Student: How does a small helical binder grip a surface where greasy side chains sit among charged ones? The target is exodeoxyribonuclease III from Pelobates cultripes, possibly just one domain of it.

Target sequence: MAGNFQPAELRLWSNNVRGLNVPERRSHLLRTLWTARASIAFIQETHFQWRNAPALRDSRFPTGYFANHPHAKKAGVAVLIARTVPFLSHAALADPGGHYIFVKGTIAGHLCTLACVYAPNTAQHTFLTRTLHTLERFREGLLILAGDLNLPLDPRLDTSLRTSSLPTSYQCKALTALRNSGLADSWRVAHPTERDYSYYSTIHNRYSRLDYIFLPFEYLTLLQSSEIRTATWSDHTPVLTSIASPLYKPKELQWRLNEQVLEEPGASMEMREAKKTRQQQTRRLAQQVATLENLNKTTLSEDTYKELLEARRNL

Starting binder sequence: NGEGLSPRLLRRLKRFVARYMAVRSPARKRAMLKDLFTDVAARHSPETFYLARHFVVQEIHELERQ

Computed backbone of the complex, before any changes:
Amino acid sequence: MAGNFQPAELRLWSNNVRGLNVPERRSHLLRTLWTARASIAFIQETHFQWRNAPALRDSRFPTGYFANHPHAKKAGVAVLIARTVPFLSHAALADPGGHYIFVKGTIAGHLCTLACVYAPNTAQHTFLTRTLHTLERFREGLLILAGDLNLPLDPRLDTSLRTSSLPTSYQCKALTALRNSGLADSWRVAHPTERDYSYYSTIHNRYSRLDYIFLPFEYLTLLQSSEIRTATWSDHTPVLTSIASPLYKPKELQWRLNEQVLEEPGASMEMREAKKTRQQQTRRLAQQVATLENLNKTTLSEDTYKELLEARRNL
Amino acid sequence: NGEGLSPRLLRRLKRFVARYMAVRSPARKRAMLKDLFTDVAARHSPETFYLARHFVVQEIHELERQ
Repeated sequence: MAGNFQPAELRLWSNNVRGLNVPERRSHLLRTLWTARASIAFIQETHFQWRNAPALRDSRFPTGYFANHPHAKKAGVAVLIARTVPFLSHAALADPGGHYIFVKGTIAGHLCTLACVYAPNTAQHTFLTRTLHTLERFREGLLILAGDLNLPLDPRLDTSLRTSSLPTSYQCKALTALRNSGLADSWRVAHPTERDYSYYSTIHNRYSRLDYIFLPFEYLTLLQSSEIRTATWSDHTPVLTSIASPLYKPKELQWRLNEQVLEEPGASMEMREAKKTRQQQTRRLAQQVATLENLNKTTLSEDTYKELLEARRNL
Repeated sequence: NGEGLSPRLLRRLKRFVARYMAVRSPARKRAMLKDLFTDVAARHSPETFYLARHFVVQEIHELERQ
């Protein structure tokens, strides 16, 4: 009975993945999400079209909502929901151009709205204002808004280039729209003065924080943590925000915490050793990528970036 | 601890927390949080907003542990 699995925590994942038409990327993404224990994933730049879109689902993430591009392999957004989240869909609103997908429903009987956005690379403030206006008419309950705004919100902290501390007109208008909607940047709330980034531009040799998970002001007591993770093939890194779920408590979930282990009964000793070896190699590669990412953030060197890209490929 | 908050704002936040803890309705508690943070966001710098949020949430969680 699905009602017996109520997570005490919702782990919200957002990432611009720079294309998912390659099957290996789809498999890698779903595995990454599961290993990270993502509850809900907000995915940007799937590059799926209206016709012949590939499936992005498996037994771990059986439910997905998509807004695809009508005729080109560009844009595209998705919301993926883990099998561990008792989500019941009520309605969805998909942008015909593939720049937003809103889905509302319930998690364990409590109303929520999940919104994934991918802003264009120009006039991002106009996109944000229009999208928030549409979202306000659609939303119910707990709103989670996540995605790639293609715009650093704080000119002092959200870009590695320190040419000016004054916000641009675009930044001012975007910040005003978010404030008027009562939305807080979960990562910045968790890290008020820190510098970290989700995107690296090789053309401009700079980092920016372009990827966000927003929570409404009235739900800020639920925020537990927010972090920027390591990506593989994308020039954007994921954001992972954890919120408490005081609306329900897991019943049998803690007893079944090791269902992943139980789902592999009877595996031979050789299979278990091979799995451990692959897991150790993956952990080592992830650590290498994280180390190179931190070094590249401080040096801004093309040589360091090339090294980072190679490490990401091996992961 | 309230470090970096003006004495006037800090007193306001302390009174808010006391009122918040006395309310039983989750919906009313959410409305109180929305009203507080909307006003703080409108009247103060982003840095002050983050400090105020940190103070309020830490105090609420500490009192809930008791």

Tutor: It has to cover nonpolar groups while accommodating their polar neighbours. The binder's second helix lies against the target's Phe217, Glu218, Tyr219, Leu220 and Thr221, and its third also reaches the target's Val189 and Pro192. All structures and binding effects here are computed, not measured. Each mutant is compared with the parent, the best design up to that point.

Student: How do K14R and Y50S together alter the interaction?

Tutor: They are predicted to enhance it, and this mutant becomes the parent. Position 14, in the first helix, makes no lasting contact either way. In the third helix, Tyr50 rests on target Arg188, Val189 and Pro192, whereas serine only grazes Arg188 and Pro192. Binder Leu51 and His54 now reach Pro192, and His54 hydrogen-bonds to the Val189 backbone, though some contacts elsewhere go. Removing the ring may let the helix settle closer, but neither edit is tested alone.

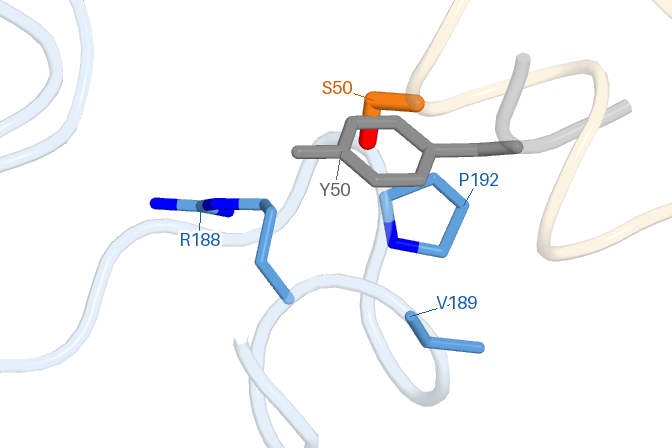
Y50S near target Arg188, Val189 and Pro192, with the old side chain gray, the new one orange and target residues blue. Each close-up shows one of several predicted models, with close polar atoms joined by dashes; the discussion ignores those that don't recur across predictions.

Student: Is the L33K, T38P mutant worth making for tighter binding?

Tutor: No, it is predicted to bind far worse, with no reliable placement on the target. In the second helix, Leu33 sits against target Glu218 and Thr221, while Thr38 skims Phe217. Lysine adds charge to a packed position and proline tends to break helices, so either could be responsible.

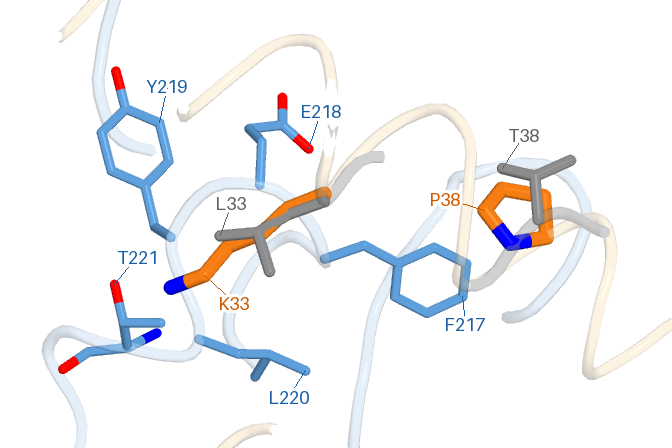
L33K and T38P overlaid on the parent's pose, beside target Phe217 through Thr221.

Student: Does F37Y reduce binding?

Tutor: Yes, sharply, in the prediction. Both rings lie against target Phe217 and Leu220, so the contacts alone don't explain it. The added hydroxyl may be poorly tolerated in such greasy surroundings.

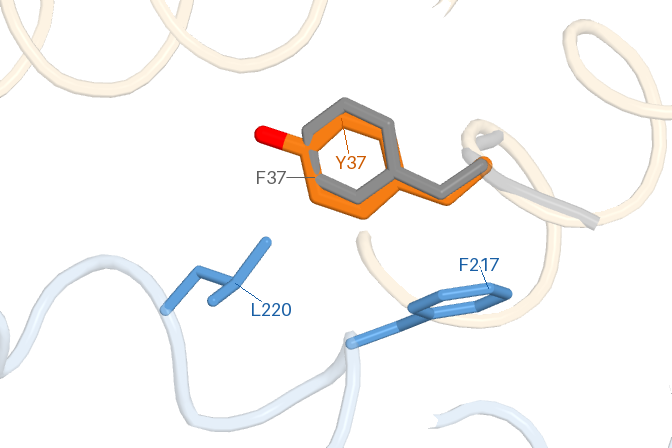
F37Y with target Phe217 and Leu220.

Student: Does V57M tend to improve or spoil binding?

Tutor: It is expected to spoil it badly. Val57, in the third helix, touches target Leu220; methionine touches Thr221 instead. Binder Ala41 gains contacts with target Arg179 and Phe217, but His54 loses Val189 and Pro192, and Leu33 loses Glu218. The longer side chain may disturb the helix's seating.

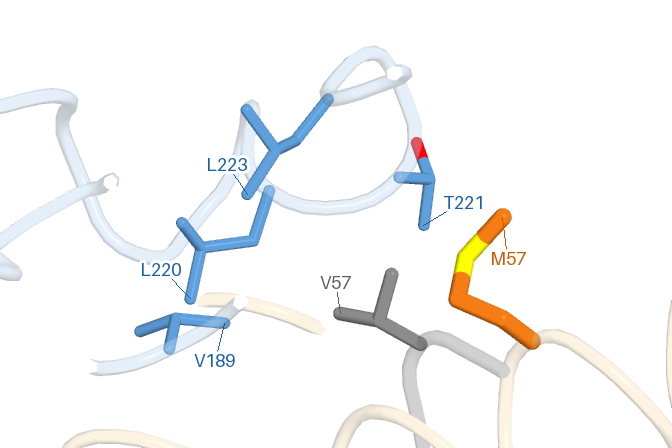
V57M among target Val189, Leu220, Thr221 and Leu223.

Student: Is the R30Y, H54W mutant a weaker or stronger partner?

Tutor: Much weaker, the predictions suggest. Tyr30 keeps the arginine's contacts with target Glu218 and Tyr219, but lacks a positive charge to complement the glutamate. Trp54 still meets Pro192, without the histidine's hydrogen bond to the Val189 backbone. Either loss could matter.

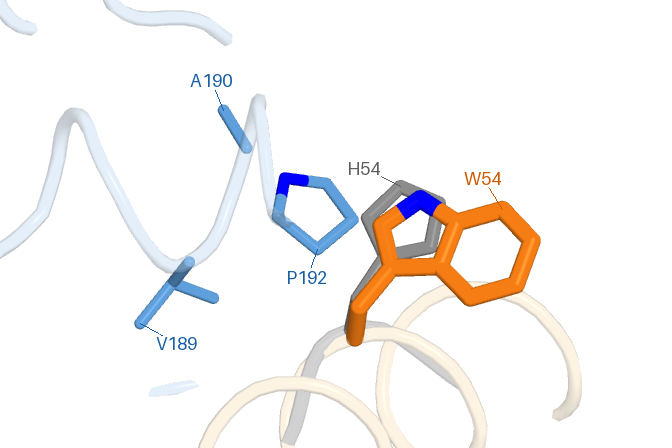
H54W beside target Val189, Ala190 and Pro192.

Student: Does F37T give the target a stronger partner than the parent?

Tutor: No, a far weaker one is predicted. Phe37 spans target Phe217 and Leu220, while the small, polar threonine reaches only Phe217. Taken with the tyrosine result, this suggests a need for a large, wholly nonpolar side chain.

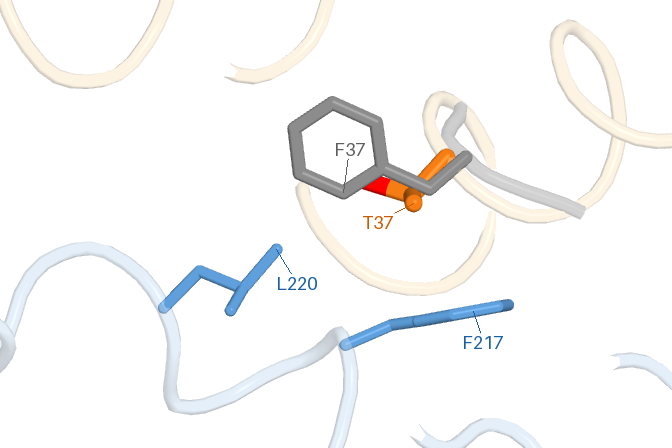
F37T against target Phe217 and Leu220.

Student: What do R30K, L33M and K34I do to the interaction?

Tutor: They greatly diminish the modelled interaction, and no trustworthy pose emerges. All three original residues touch target Glu218, with Arg30 also on Tyr219 and Leu33 on Thr221. Isoleucine removes a positive charge near that glutamate, but the three effects can't be separated.

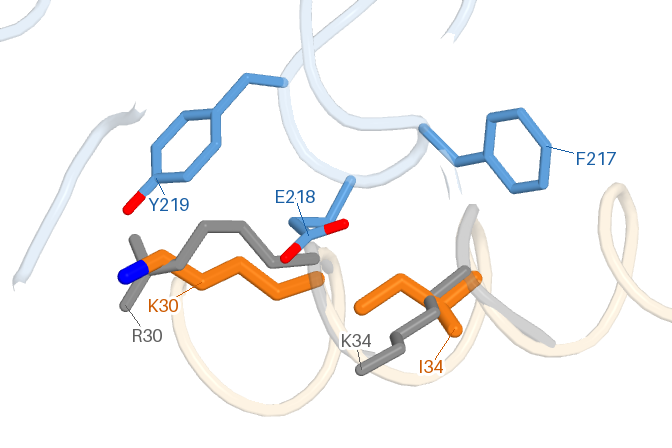
K34I and R30K overlaid on the parent's pose, near target Phe217, Glu218 and Tyr219.

Student: Would N1S, P26E and A27E be worth synthesizing together?

Tutor: Likely so: predicted binding improves, and this becomes the parent. None of these positions holds a steady target contact, before or after. The pose shifts, bringing binder Thr38 and Ala41 onto target Phe217. Binder Glu47 trades its salt bridge with target Arg156 for contact with Thr193, and Leu51 and His54 leave Pro192. Glutamates near the start of the second helix might stabilize it, but the contacts don't identify a cause.

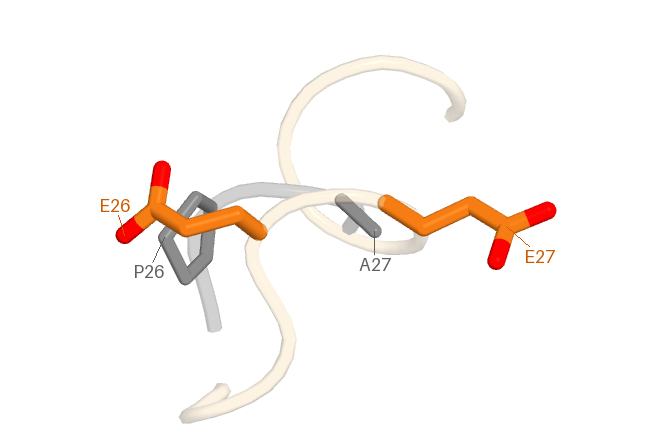
P26E and A27E, with no target residue close enough to be drawn.

Student: Do K34R and A42T reduce binding?

Tutor: Yes, computed binding falls. Arg34 keeps the lysine's contact with target Glu218 and adds a salt bridge, while position 42 only brushes Arg179 either way. The pose also moves. An added salt bridge evidently doesn't guarantee a better prediction.

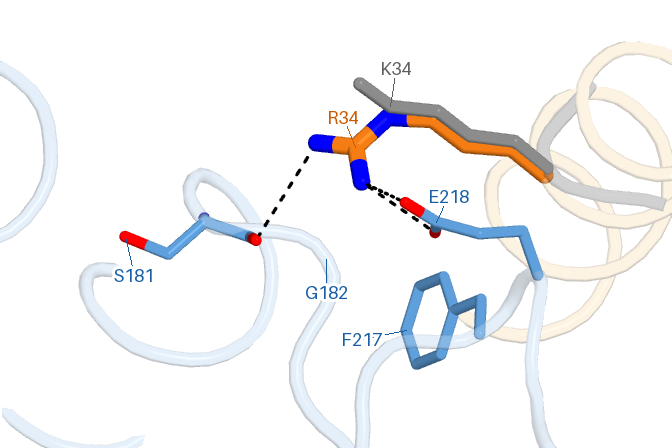
K34R near target Ser181, Gly182, Phe217 and Glu218.

Student: Does R53Y improve or spoil binding?

Tutor: It is predicted to spoil it. Arg53, in the third helix, lies on target Val189, Leu220 and Leu223 and hydrogen-bonds to both leucine backbones. Tyrosine keeps the packing but loses the bond to Leu223. Despite gains elsewhere, including the restored Glu47 salt bridge, a rigid, neutral ring may fit poorly here.

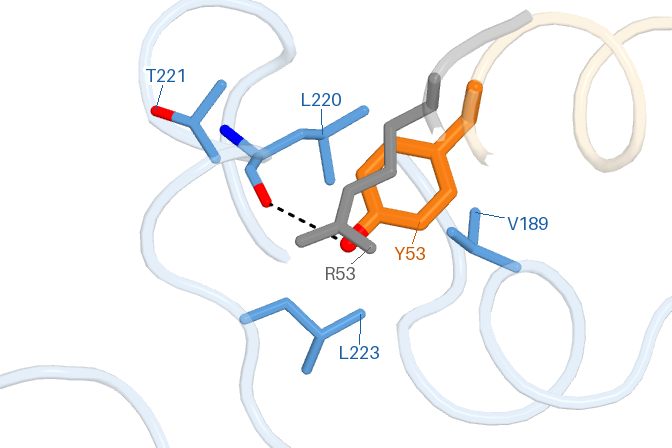
R53Y with target Val189, Leu220, Thr221 and Leu223.

Student: Is the R53K mutant a weaker or stronger partner?

Tutor: Stronger, by prediction, and it becomes the parent. Lysine keeps target Val189 and Leu220 but gives up Leu223 and both hydrogen bonds, so a lost bond is unlikely to explain tyrosine's result alone. The pose shifts: binder Leu51 and His54 regain Pro192 and Val57 meets Leu220, while Thr38 and Ala41 leave Phe217 and Glu47 leaves Thr193. A slimmer, flexible cation may let the third helix sit better.

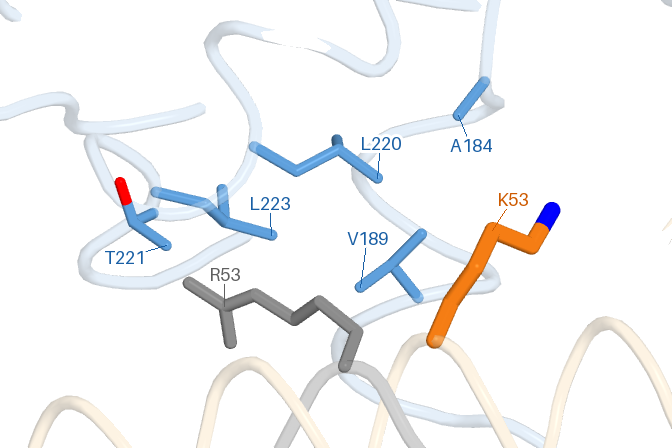
R53K among target Ala184, Val189, Leu220, Thr221 and Leu223.

Student: Does V57L make a stronger partner than the parent?

Tutor: No, the modelled partner is weaker. Leucine keeps valine's contact with target Leu220 and adds Thr221, Leu223 and Trp255. Touching more doesn't help; as with methionine, the extra length may crowd this spot.

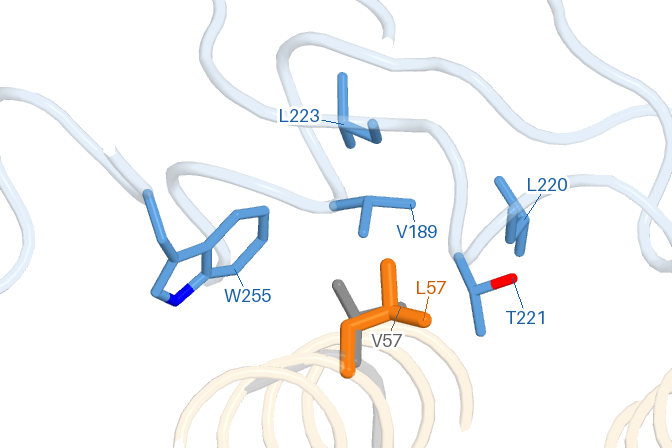
V57L with target Val189, Leu220, Thr221, Leu223 and Trp255.

Student: How do E26D and L33R alter the interaction?

Tutor: The predicted interaction is greatly diminished. Position 26 still has no steady contact. Arg33 retains leucine's contacts with target Glu218 and Thr221 and hydrogen-bonds to the Glu218 backbone, but the pose shifts and binder His61 loses its bond to the target's Leu223 backbone. A bulky charge at 33 is the likelier cause, though it isn't isolated.

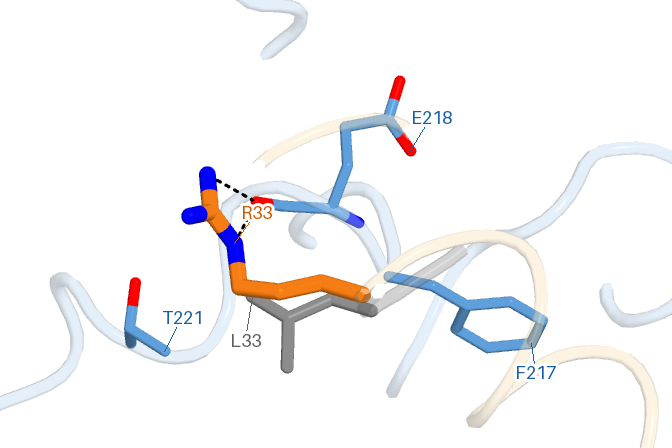
L33R beside target Phe217, Glu218 and Thr221.

Student: Is the A41Y, E64W mutant worth making?

Tutor: No, it is expected to bind worse. Tyr41, in the second helix, touches target Arg179 as alanine does. Trp64, late in the third, reaches Thr221, where glutamate has no steady contact. These contacts don't account for the decline.

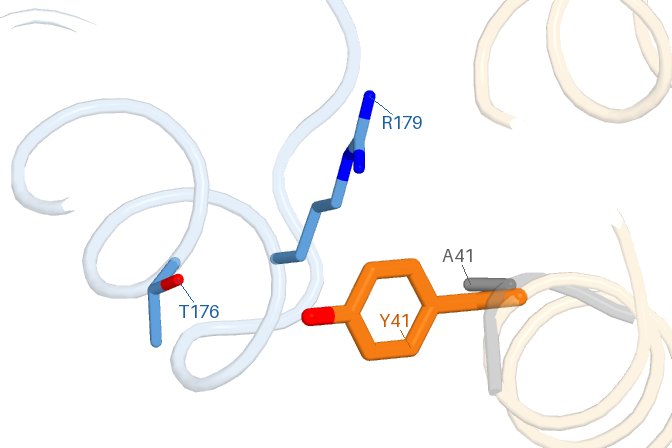
A41Y near target Thr176 and Arg179.

Student: Do Y20R, L33S and F37V reduce binding?

Tutor: Yes, predicted binding drops steeply, with no dependable pose. In the parent, first-helix Tyr20 hydrogen-bonds to target Thr221, Leu33 covers Glu218 and Thr221, and Phe37 covers Phe217 and Leu220. Shrinking the last two probably removes central packing, though the arginine may contribute.

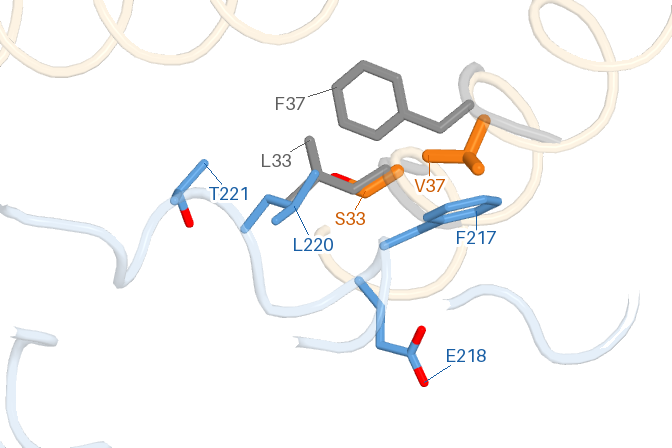
F37V and L33S overlaid on the parent's pose, with target Phe217, Glu218, Leu220 and Thr221.

Student: Do K34R and E64P improve or spoil binding?

Tutor: They spoil it in the prediction. Arg34 touches target Glu218 as lysine does, this time without a salt bridge. Position 64 has no steady contact either way, but proline may fray the helix end. Neither K34R mutant tests arginine alone.

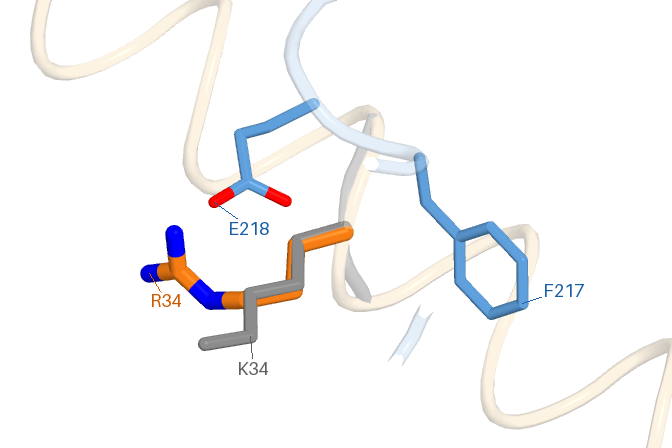
K34R beside target Phe217 and Glu218.

Student: Which design is best overall?

Tutor: The one carrying N1S, K14R, P26E, A27E, Y50S and R53K. It is predicted to bind far better than the start, with a confidently modelled interface.

Final binder sequence: SGEGLSPRLLRRLRRFVARYMAVRSEERKRAMLKDLFTDVAARHSPETFSLAKHFVVQEIHELERQ

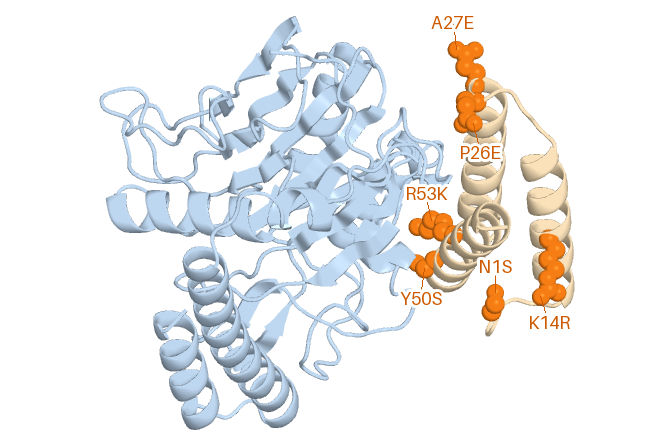
The final complex, with the target pale blue, the binder pale orange and side chains that differ from the start as orange spheres.

Student: So what does this target want from a binder?

Tutor: The predictions favor a nonpolar centre: Phe37 across target Phe217 and Leu220, compact Val57 on Leu220, and slim Lys53 over Val189 and Leu220. Single edits support those choices. Evidence from combined edits suggests keeping Leu33 against target Glu218 and Thr221, with positive Arg30 and Lys34 beside Glu218. It also suggests a small residue at 50, with Leu51 and His54 on target Pro192. Binder Tyr20, His54 and His61 supply hydrogen bonds, the histidines to target backbone.

The predictions argue against polar groups at 37, longer side chains at 57, tyrosine at 53 and, less certainly, charge at 33 or proline within the helices. They favor a good fit over simply adding contacts.